Biochemist: The target is an N-acetyltransferase from Microbacteriaceae: MNDITHEPDAHRYVLRRGGELVSALEYRDQGAGTVMHHTVTVPKFRGHGFAGELVEFAVNDVEARGAGPIIPSCWYVADWFARHPERRALLSRG

The starting antibody Fv, numbered sequentially along each chain, is: VH: QVQLVQSGAEVKKPGASVKVSCKAFGYTFTDYDIHWVRQAPGQGLEWVGWIEPDYGLINYAQKFQGRVTMTRDTSISTAYMELSRLRSDDTAVYYCARFDERLWALDIWGQGTMVTVSS VL: DIQMTQSPSSVSASVGDRVTIACRASESIMDMLNWYQQRPGKAPQLLIYANDELQSGVPSRFSGSGSGTDFTLTINSLQPEDFATYYCQQIFFSTSTFGGGTKLEIK

Predicted complex (target, then binder):
């Protein structure tokens, strides 16, 4: 079972599976928005949709906390928004 | 071809500041973080920090917090590292390197800039 | 902060030998461990990323292995051009540290 947590003091969202760290999304606050800067997935866990699951959780959490707009500085997050045009209203410029 | 070209060697006195430049060629500058790494003569590699050039995000190693400033000029695809209040143990070669998120690694390095701090 | 301990600090070996270099992280780094080669007077070059993935153009005699906190660089059939210093590196949670380096001398 995947466990995704927000670690606000470390400015990241982390996906764990059975306690094992699988994927992380790092962000920075910039003004009123959230810059999603890096997304990393441990190589042996790539290709299983974990990074997408993590990004979706993070986007939903930023929306719920009113911490938008989202600035997709990371290649993976930018591509995620390209594949989810219905969420585009959350972007600051795009 | 992809490369990073750094500014030339600098000789400084203790207490001065130095600003090293790193110009990117052959790729979209704003798509990749730039890391700075230094190497004192005969010593190992020491990470100084990084800058994300699109939004100007920075992160510095604790050792350099308060003395280092990383900036960039996206119009000329150039990153800068400025180190203030120089002392003799800041004598080192300073490298810039491109961080490739897909590799999670520093895949392209500049040629290095020798900074010598002496009386 | 994650400390990277690299051993040995130096090694002498003959052409054709198999050499191993160890790197230990003070806490788990998600196998996000890189190896760099630095020849004398040159900038470092990426050799291996993500623990065991060879960078383009790197000879197959280089390999990486390990997991969690313990990682190894192996050079099979050492060549004269492999005379260099090797560094491991972690980039985890937006910060980075390098190992102290291992100087490989060819005899």
């Amino acid at each position: 079972m995947n466990d995704i947590t927000h670690e606000p003091d470390a400015h990241r969202y982390v996906l764990r599976r059975g306690g094992e760290l699988v994927s992380a999304l790092e962000y920075r606050d910039q003004g009123a928005g959230t810059v999603m800067h890096h997304t990393v997935t441990v190589p042996k866990f790539r290709g299983h949709g974990f990074a997408g699951e993590l990004v979706e959780f993070a986007v939903n959490d930023v929306e719920a906390r009113g911490a938008g707009p989202i600035i997709p500085s990371c290649w993976y997050v930018a591509d995620w928004f390209a594949r989810h045009p219905e969420r585009r209203a959350l972007l600051s410029r795009g | 071809q992809v490369q990073l070209v750094q500014s030339g060697a600098e000789v400084k006195k203790p207490g001065a500041s130095v600003k090293v430049s790193c110009k990117a060629f052959g790729y979209t500058f704003t798509d990749y973080d730039i890391h700075w790494v230094r190497q004192a003569p005969g010593q190992g590699l020491e990470w100084v920090g990084w800058i994300e050039p699109d939004y100007g995000l920075i992160n510095y190693a604790q050792k350099f917090q308060g003395r280092v400033t990383m900036t960039r000029d996206t119009s000329i695809s150039t990153a800068y590292m400025e180190l203030s209040r120089l002392r003799s143990d800041d004598t080192a070669v300073y490298y810039c390197a491109r961080f490739d998120e897909r590799l999670w690694a520093l895949d392209i390095w500049g040629q290095g800039t020798m900074v010598t701090v002496s009386s | 902060d994650i400390q990277m301990t690299q051993s040995p600090s130096s090694v002498s070996a003959s052409v054709g030998d198999r050499v191993t270099i160890a790197c230990r992280a003070s806490e788990s780094i998600m196998d996000m461990l890189n190896w760099y080669q630095q020849r004398p007077g040159k900038a470092p070059q990426l050799l291996i990323y993500a623990n065991d993935e060879l960078q383009s153009g790197v000879p197959s005699r280089f390999s990486g292995s390990g997991s969690g906190t313990d990682f190894t660089l192996t050079i099979n059939s050492l060549q004269p051009e492999d005379f260099a210093t090797y560094y491991c590196q972690q980039i985890f949670f937006s910060t980075s540290t390098f190992g102290g380096g291992t100087k490989l001398e060819i005899k």

What does the site look like?

Structural biologist: It is mostly strand surface. Target H37 and H38 meet VH D33, W50, E52, L57, F99, E101 and W104, while VH R102 rests on target W75. VL covers the target's hydrophobic L21, V40 and P43 and hydrogen-bonds to its E26 and R28. All structures and outcomes here are computed predictions, not measurements.

Biochemist: What does VH D33R do?

Structural biologist: The predicted chance of binding stays about the same, so D33 remains. Aspartate hydrogen-bonds to target H37 and H38. Arginine also bonds to H38 and reaches the backbone of target H37 and S73, suggesting that either charge can find partners here.

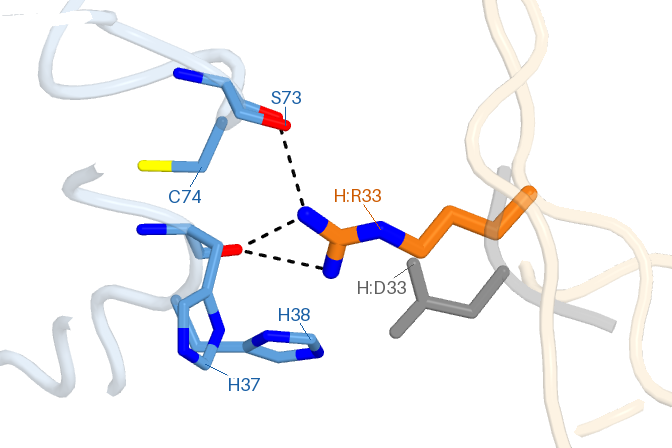
VH D33R, with the old side chain gray, the new one orange, and target H37, H38, S73 and C74 blue. Dashes in these pictures mark polar contacts in a single prediction; the text goes by what most predictions agree on, which may be fewer bonds.

Biochemist: And VL M32L?

Structural biologist: This variant is more likely to bind, by the model, and becomes the working design. Methionine touches target V40, whereas leucine touches both V40 and P43. Its compact, branched shape probably fits this hydrophobic patch better.

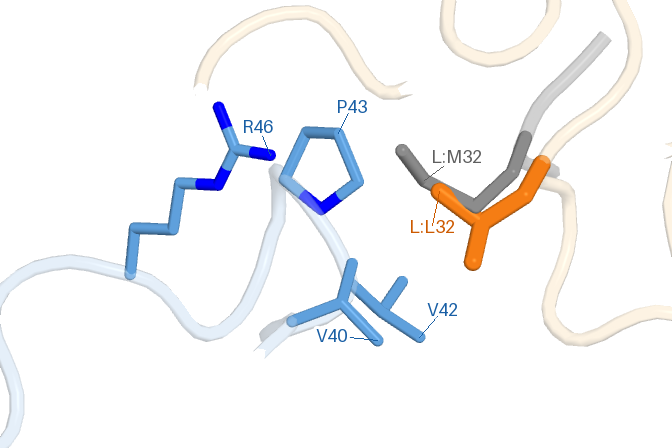
VL M32L beside target V40, V42 and P43.

Biochemist: What about VH E101S/R102M?

Structural biologist: Binding becomes far less likely in the model, and both changes are dropped. In the working design, E101 hydrogen-bonds to target H38 and the T39 backbone, and R102 lies against target W75. Serine may be too short, and methionine lacks the positive charge that suits an aromatic face, but there is no reliable pose to check.

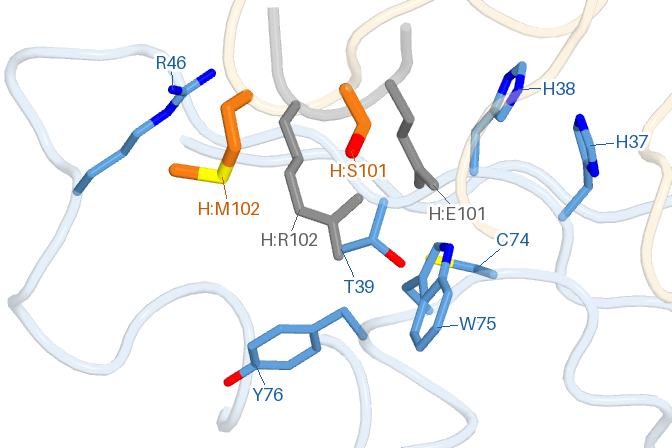
VH E101S/R102M near target H38, T39 and W75.

Biochemist: How does VH E101Q/VL L32F fare?

Structural biologist: By the model, it is far less likely to bind. It alters contacts with target H38 and T39 and with the V40 and P43 patch at once. The complex cannot be placed confidently, and this variant does not separate the two effects.

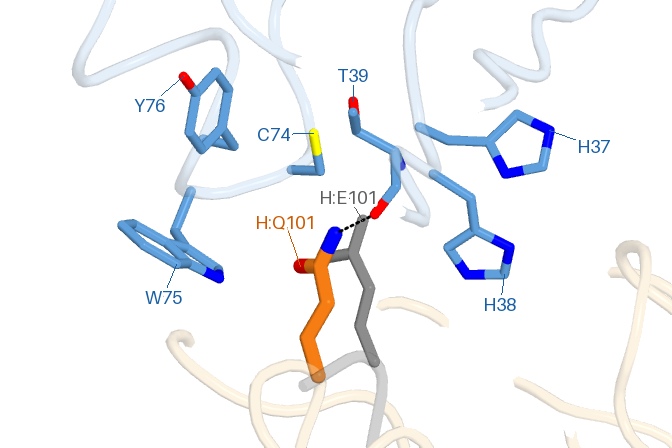
VH E101Q with target H37, H38, T39 and W75.

Biochemist: And VH F99L/VL M30F?

Structural biologist: Predicted binding is far less likely. VH L99 loses the contact phenylalanine makes with target H38, while VL F30 keeps target L21 and V42 but loses S23. Removing a ring from beside the histidine could hurt, as could replacing a pliable methionine.

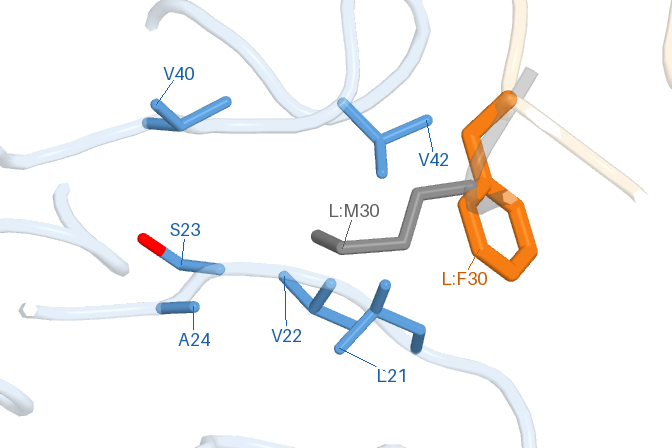
VL M30F near target L21, S23 and V42.

Biochemist: What does VH E101Q do alone?

Structural biologist: It is less likely to bind, by the model, so glutamate stays. Glutamine keeps the bond to the target T39 backbone and touches W75, but loses the hydrogen bond to H38. In this setting, the histidine may prefer a carboxylate partner.

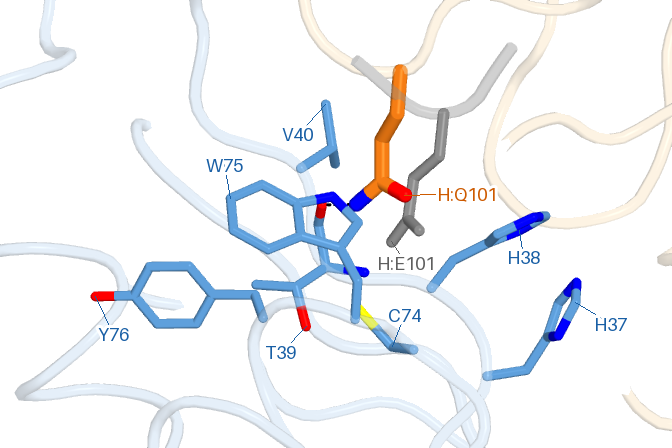
VH E101Q beside target H38, T39 and W75.

Biochemist: What about VL I91F?

Structural biologist: The model sees little difference, and it is not kept. Isoleucine has no steady target contact, while phenylalanine reaches target H38. However, VH F99 loses its packing against that histidine and VH E101 its hydrogen bond, so gains and losses may cancel.

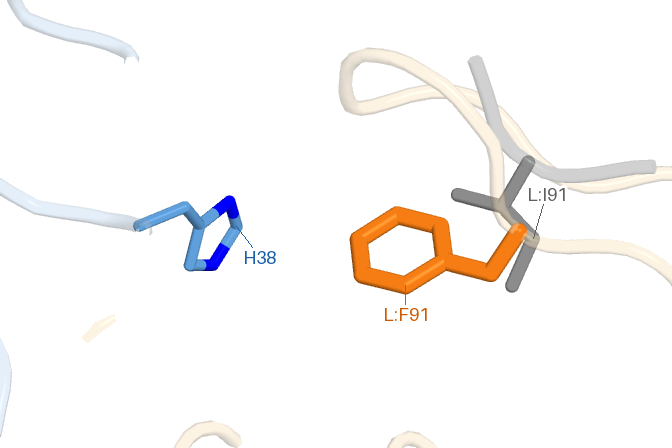
VL I91F beside target H38.

Biochemist: And VH L57I/VL L32I?

Structural biologist: This pair lowers the predicted likelihood of binding. VH residue 57 shifts from target H37 to R28 and V35, and VH D33 and E52 also lose H37. VL I32 still touches target V40 and P43. The loosening around H37 is a plausible cause, though neither change is isolated.

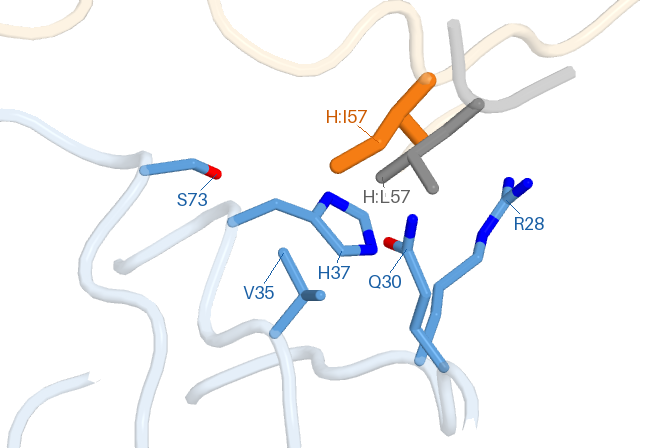
VH L57I near target R28, V35 and H37.

Biochemist: What happens with VH F99L/R102E?

Structural biologist: The model rates it far less likely to bind and gives no trustworthy pose. The variant removes a ring that contacts target H38 and reverses the charge beside target W75. A carboxylate generally suits a tryptophan face poorly, but either change could be responsible.

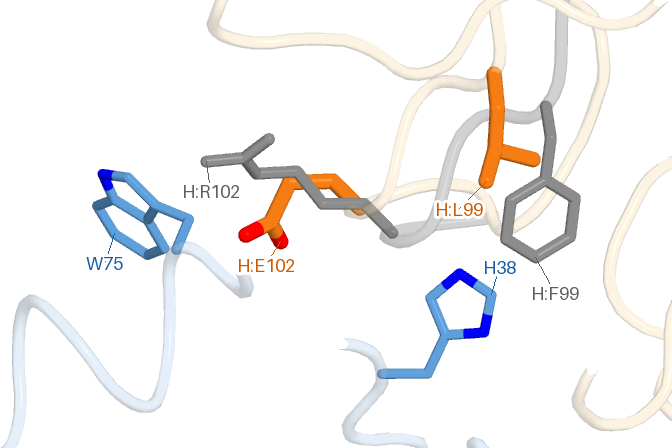
VH F99L/R102E with target H38 and W75.

Biochemist: And VL S94K?

Structural biologist: Binding is less likely, by the model. The backbone hydrogen bond to target E26 survives, but lysine puts a positive charge near target R28. Repulsion is the probable cost, and serine stays.

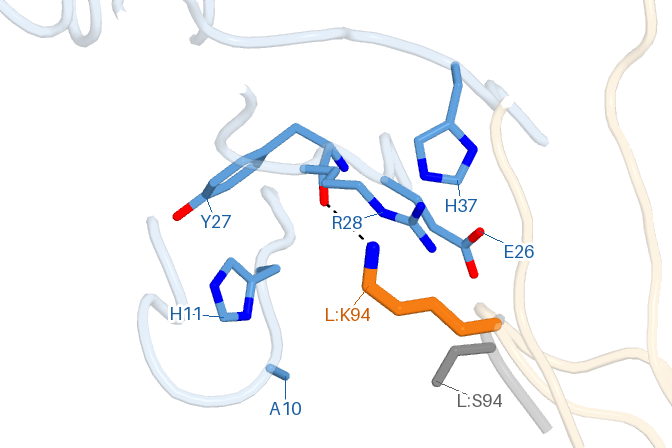
VL S94K near target E26 and R28.

Biochemist: How about VH D33E/VL I91F?

Structural biologist: The model finds it more likely to bind, and both changes join the working design. VH E33 gives up the bond to target H37 but both hydrogen-bonds to and lies against H38, which VL F91 and VH W50 now touch too. Since I91F alone makes little difference, the gain seems to need the longer glutamate, by itself or together with the ring.

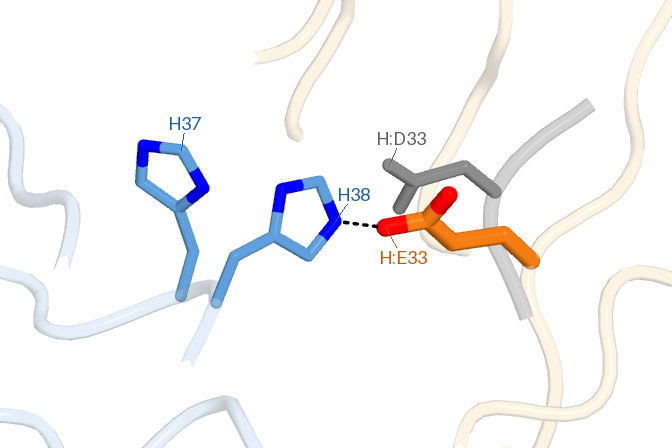
VH D33E beside target H37 and H38.

Biochemist: What does VH Y55R/VL F91W do?

Structural biologist: It is predicted to be about as likely to bind, so the working design stands. VH R55 keeps target I71 but loses S73, and VL W91 has no steady hold on target H38. New contacts, including VH L57 with target R28 and H37, may compensate.

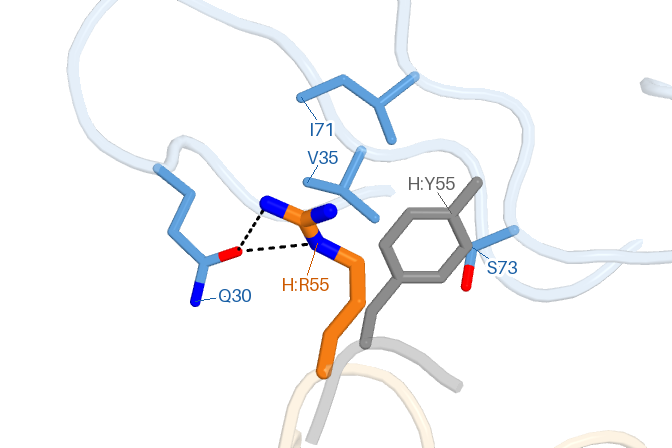
VH Y55R near target I71 and S73.

Biochemist: And VH E101Q on this working design?

Structural biologist: Here it makes binding more likely, by the model, and is kept. With VH E33 and VL F91 present, E101 contacts target C74 and W75 instead of H38, so it no longer has that histidine bond to lose. Glutamine keeps C74 and hydrogen-bonds to the target H37 backbone, perhaps because its amide can donate a hydrogen where glutamate cannot. The same change can thus hurt or help, depending on its neighbors.

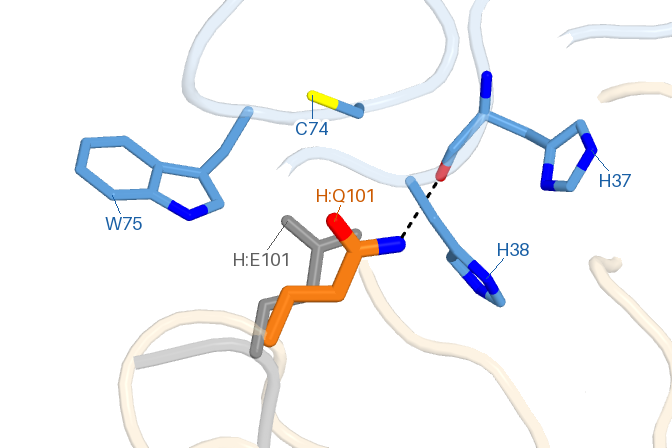
VH E101Q among target H37, H38, C74 and W75.

Biochemist: What about VL L32F alone?

Structural biologist: The modelled likelihood of binding falls, and leucine stays. Phenylalanine keeps target V40 and P43 and adds T41 and V42, but VL M30 loses target S23 and V40. The ring may gain its contacts by crowding that neighbor.

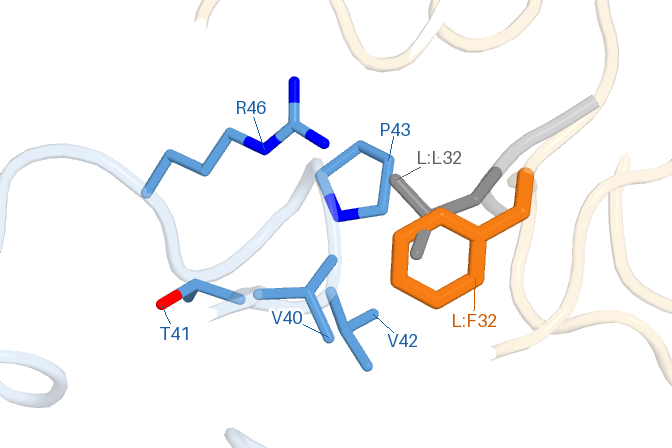
VL L32F beside target V40, T41, V42 and P43.

Biochemist: And VH Y55Q/VL F92L?

Structural biologist: By the model, this variant is more likely to bind, and it becomes the working design. VH Q55 keeps target I71 and loses S73. VL residue 92 leaves target L21 and only grazes V40, while VL M30 gains target V22. These contacts do not clearly explain the gain, and neither change can take the credit alone.

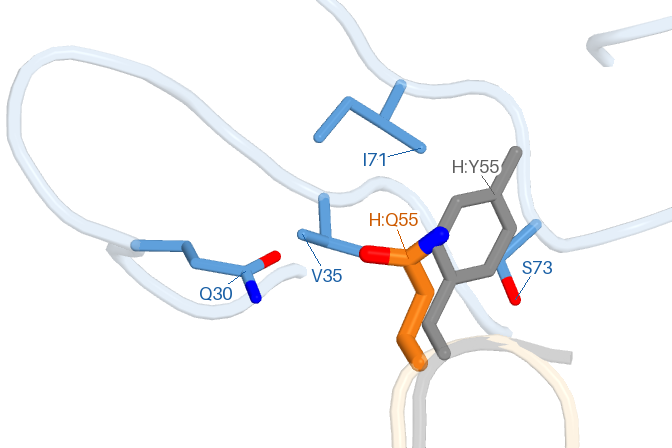
VH Y55Q near target V35, I71 and S73.

Biochemist: How does VL F91S fare?

Structural biologist: It comes out less likely to bind in the model, so phenylalanine stays. Serine loses the packing against target H38, and a new hydrogen bond from VL S94 to that histidine apparently does not make up for it.

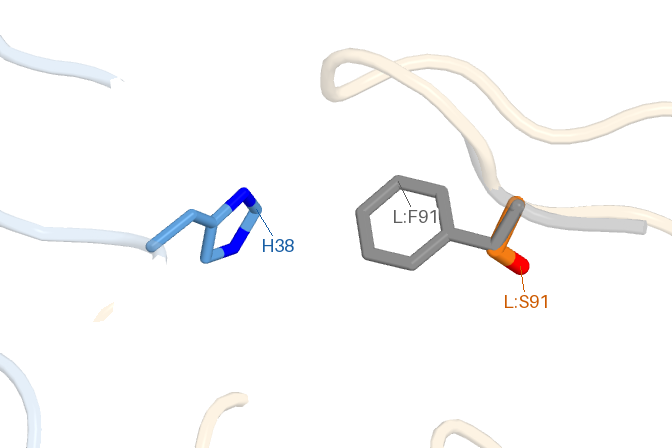
VL F91S beside target H38.

Biochemist: And VH N59S?

Structural biologist: The prediction is essentially unchanged, and asparagine remains. Both side chains only brush target R28, so there is probably little to gain or lose.

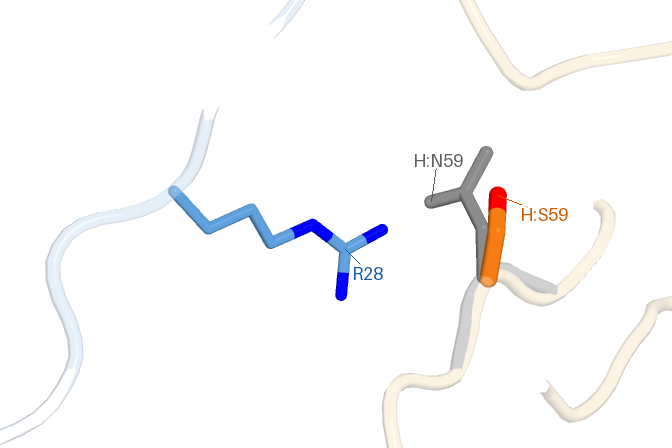
VH N59S near target R28.

Biochemist: Which design ranks highest overall?

Structural biologist: The one carrying VH D33E/Y55Q/E101Q and VL M32L/I91F/F92L. By the model, it is far more likely to bind than the start, and its interface is confidently predicted.

Its sequence is: VH: QVQLVQSGAEVKKPGASVKVSCKAFGYTFTDYEIHWVRQAPGQGLEWVGWIEPDQGLINYAQKFQGRVTMTRDTSISTAYMELSRLRSDDTAVYYCARFDQRLWALDIWGQGTMVTVSS VL: DIQMTQSPSSVSASVGDRVTIACRASESIMDLLNWYQQRPGKAPQLLIYANDELQSGVPSRFSGSGSGTDFTLTINSLQPEDFATYYCQQFLFSTSTFGGGTKLEIK

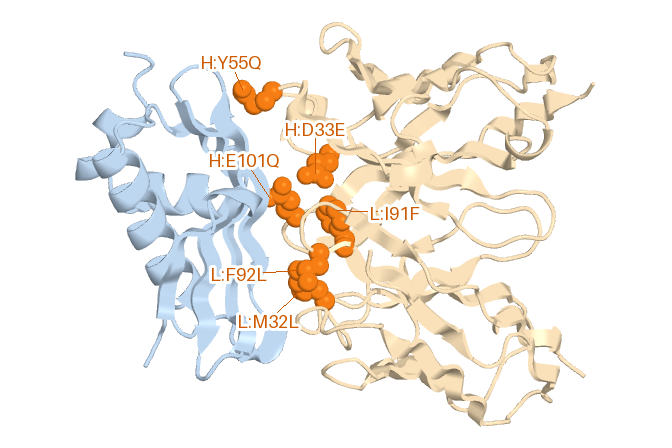
The final complex, with the target pale blue, the binder pale orange and side chains that differ from the start as orange spheres.

Biochemist: So what does this target want from a binder?

Structural biologist: The predictions favor surrounding target H38 with a hydrogen-bonding glutamate at VH 33 and the rings of VH W50, VH W104 and VL F91. With that arrangement in place, they prefer glutamine at VH 101, reaching the target H37 backbone. Glutamate does better there while it still bonds to H38.

On the target's hydrophobic L21, V40 and P43, they favor leucine at VL 32 beside the flexible VL M30. The small, polar VL S94 suits target E26, and VH R102 covers target W75.

They argue against phenylalanine at VL 32, serine at VL 91 and lysine at VL 94. VH F99 and R102 are also safest left alone: every variant replacing either is predicted far less likely to bind, although neither is changed in isolation.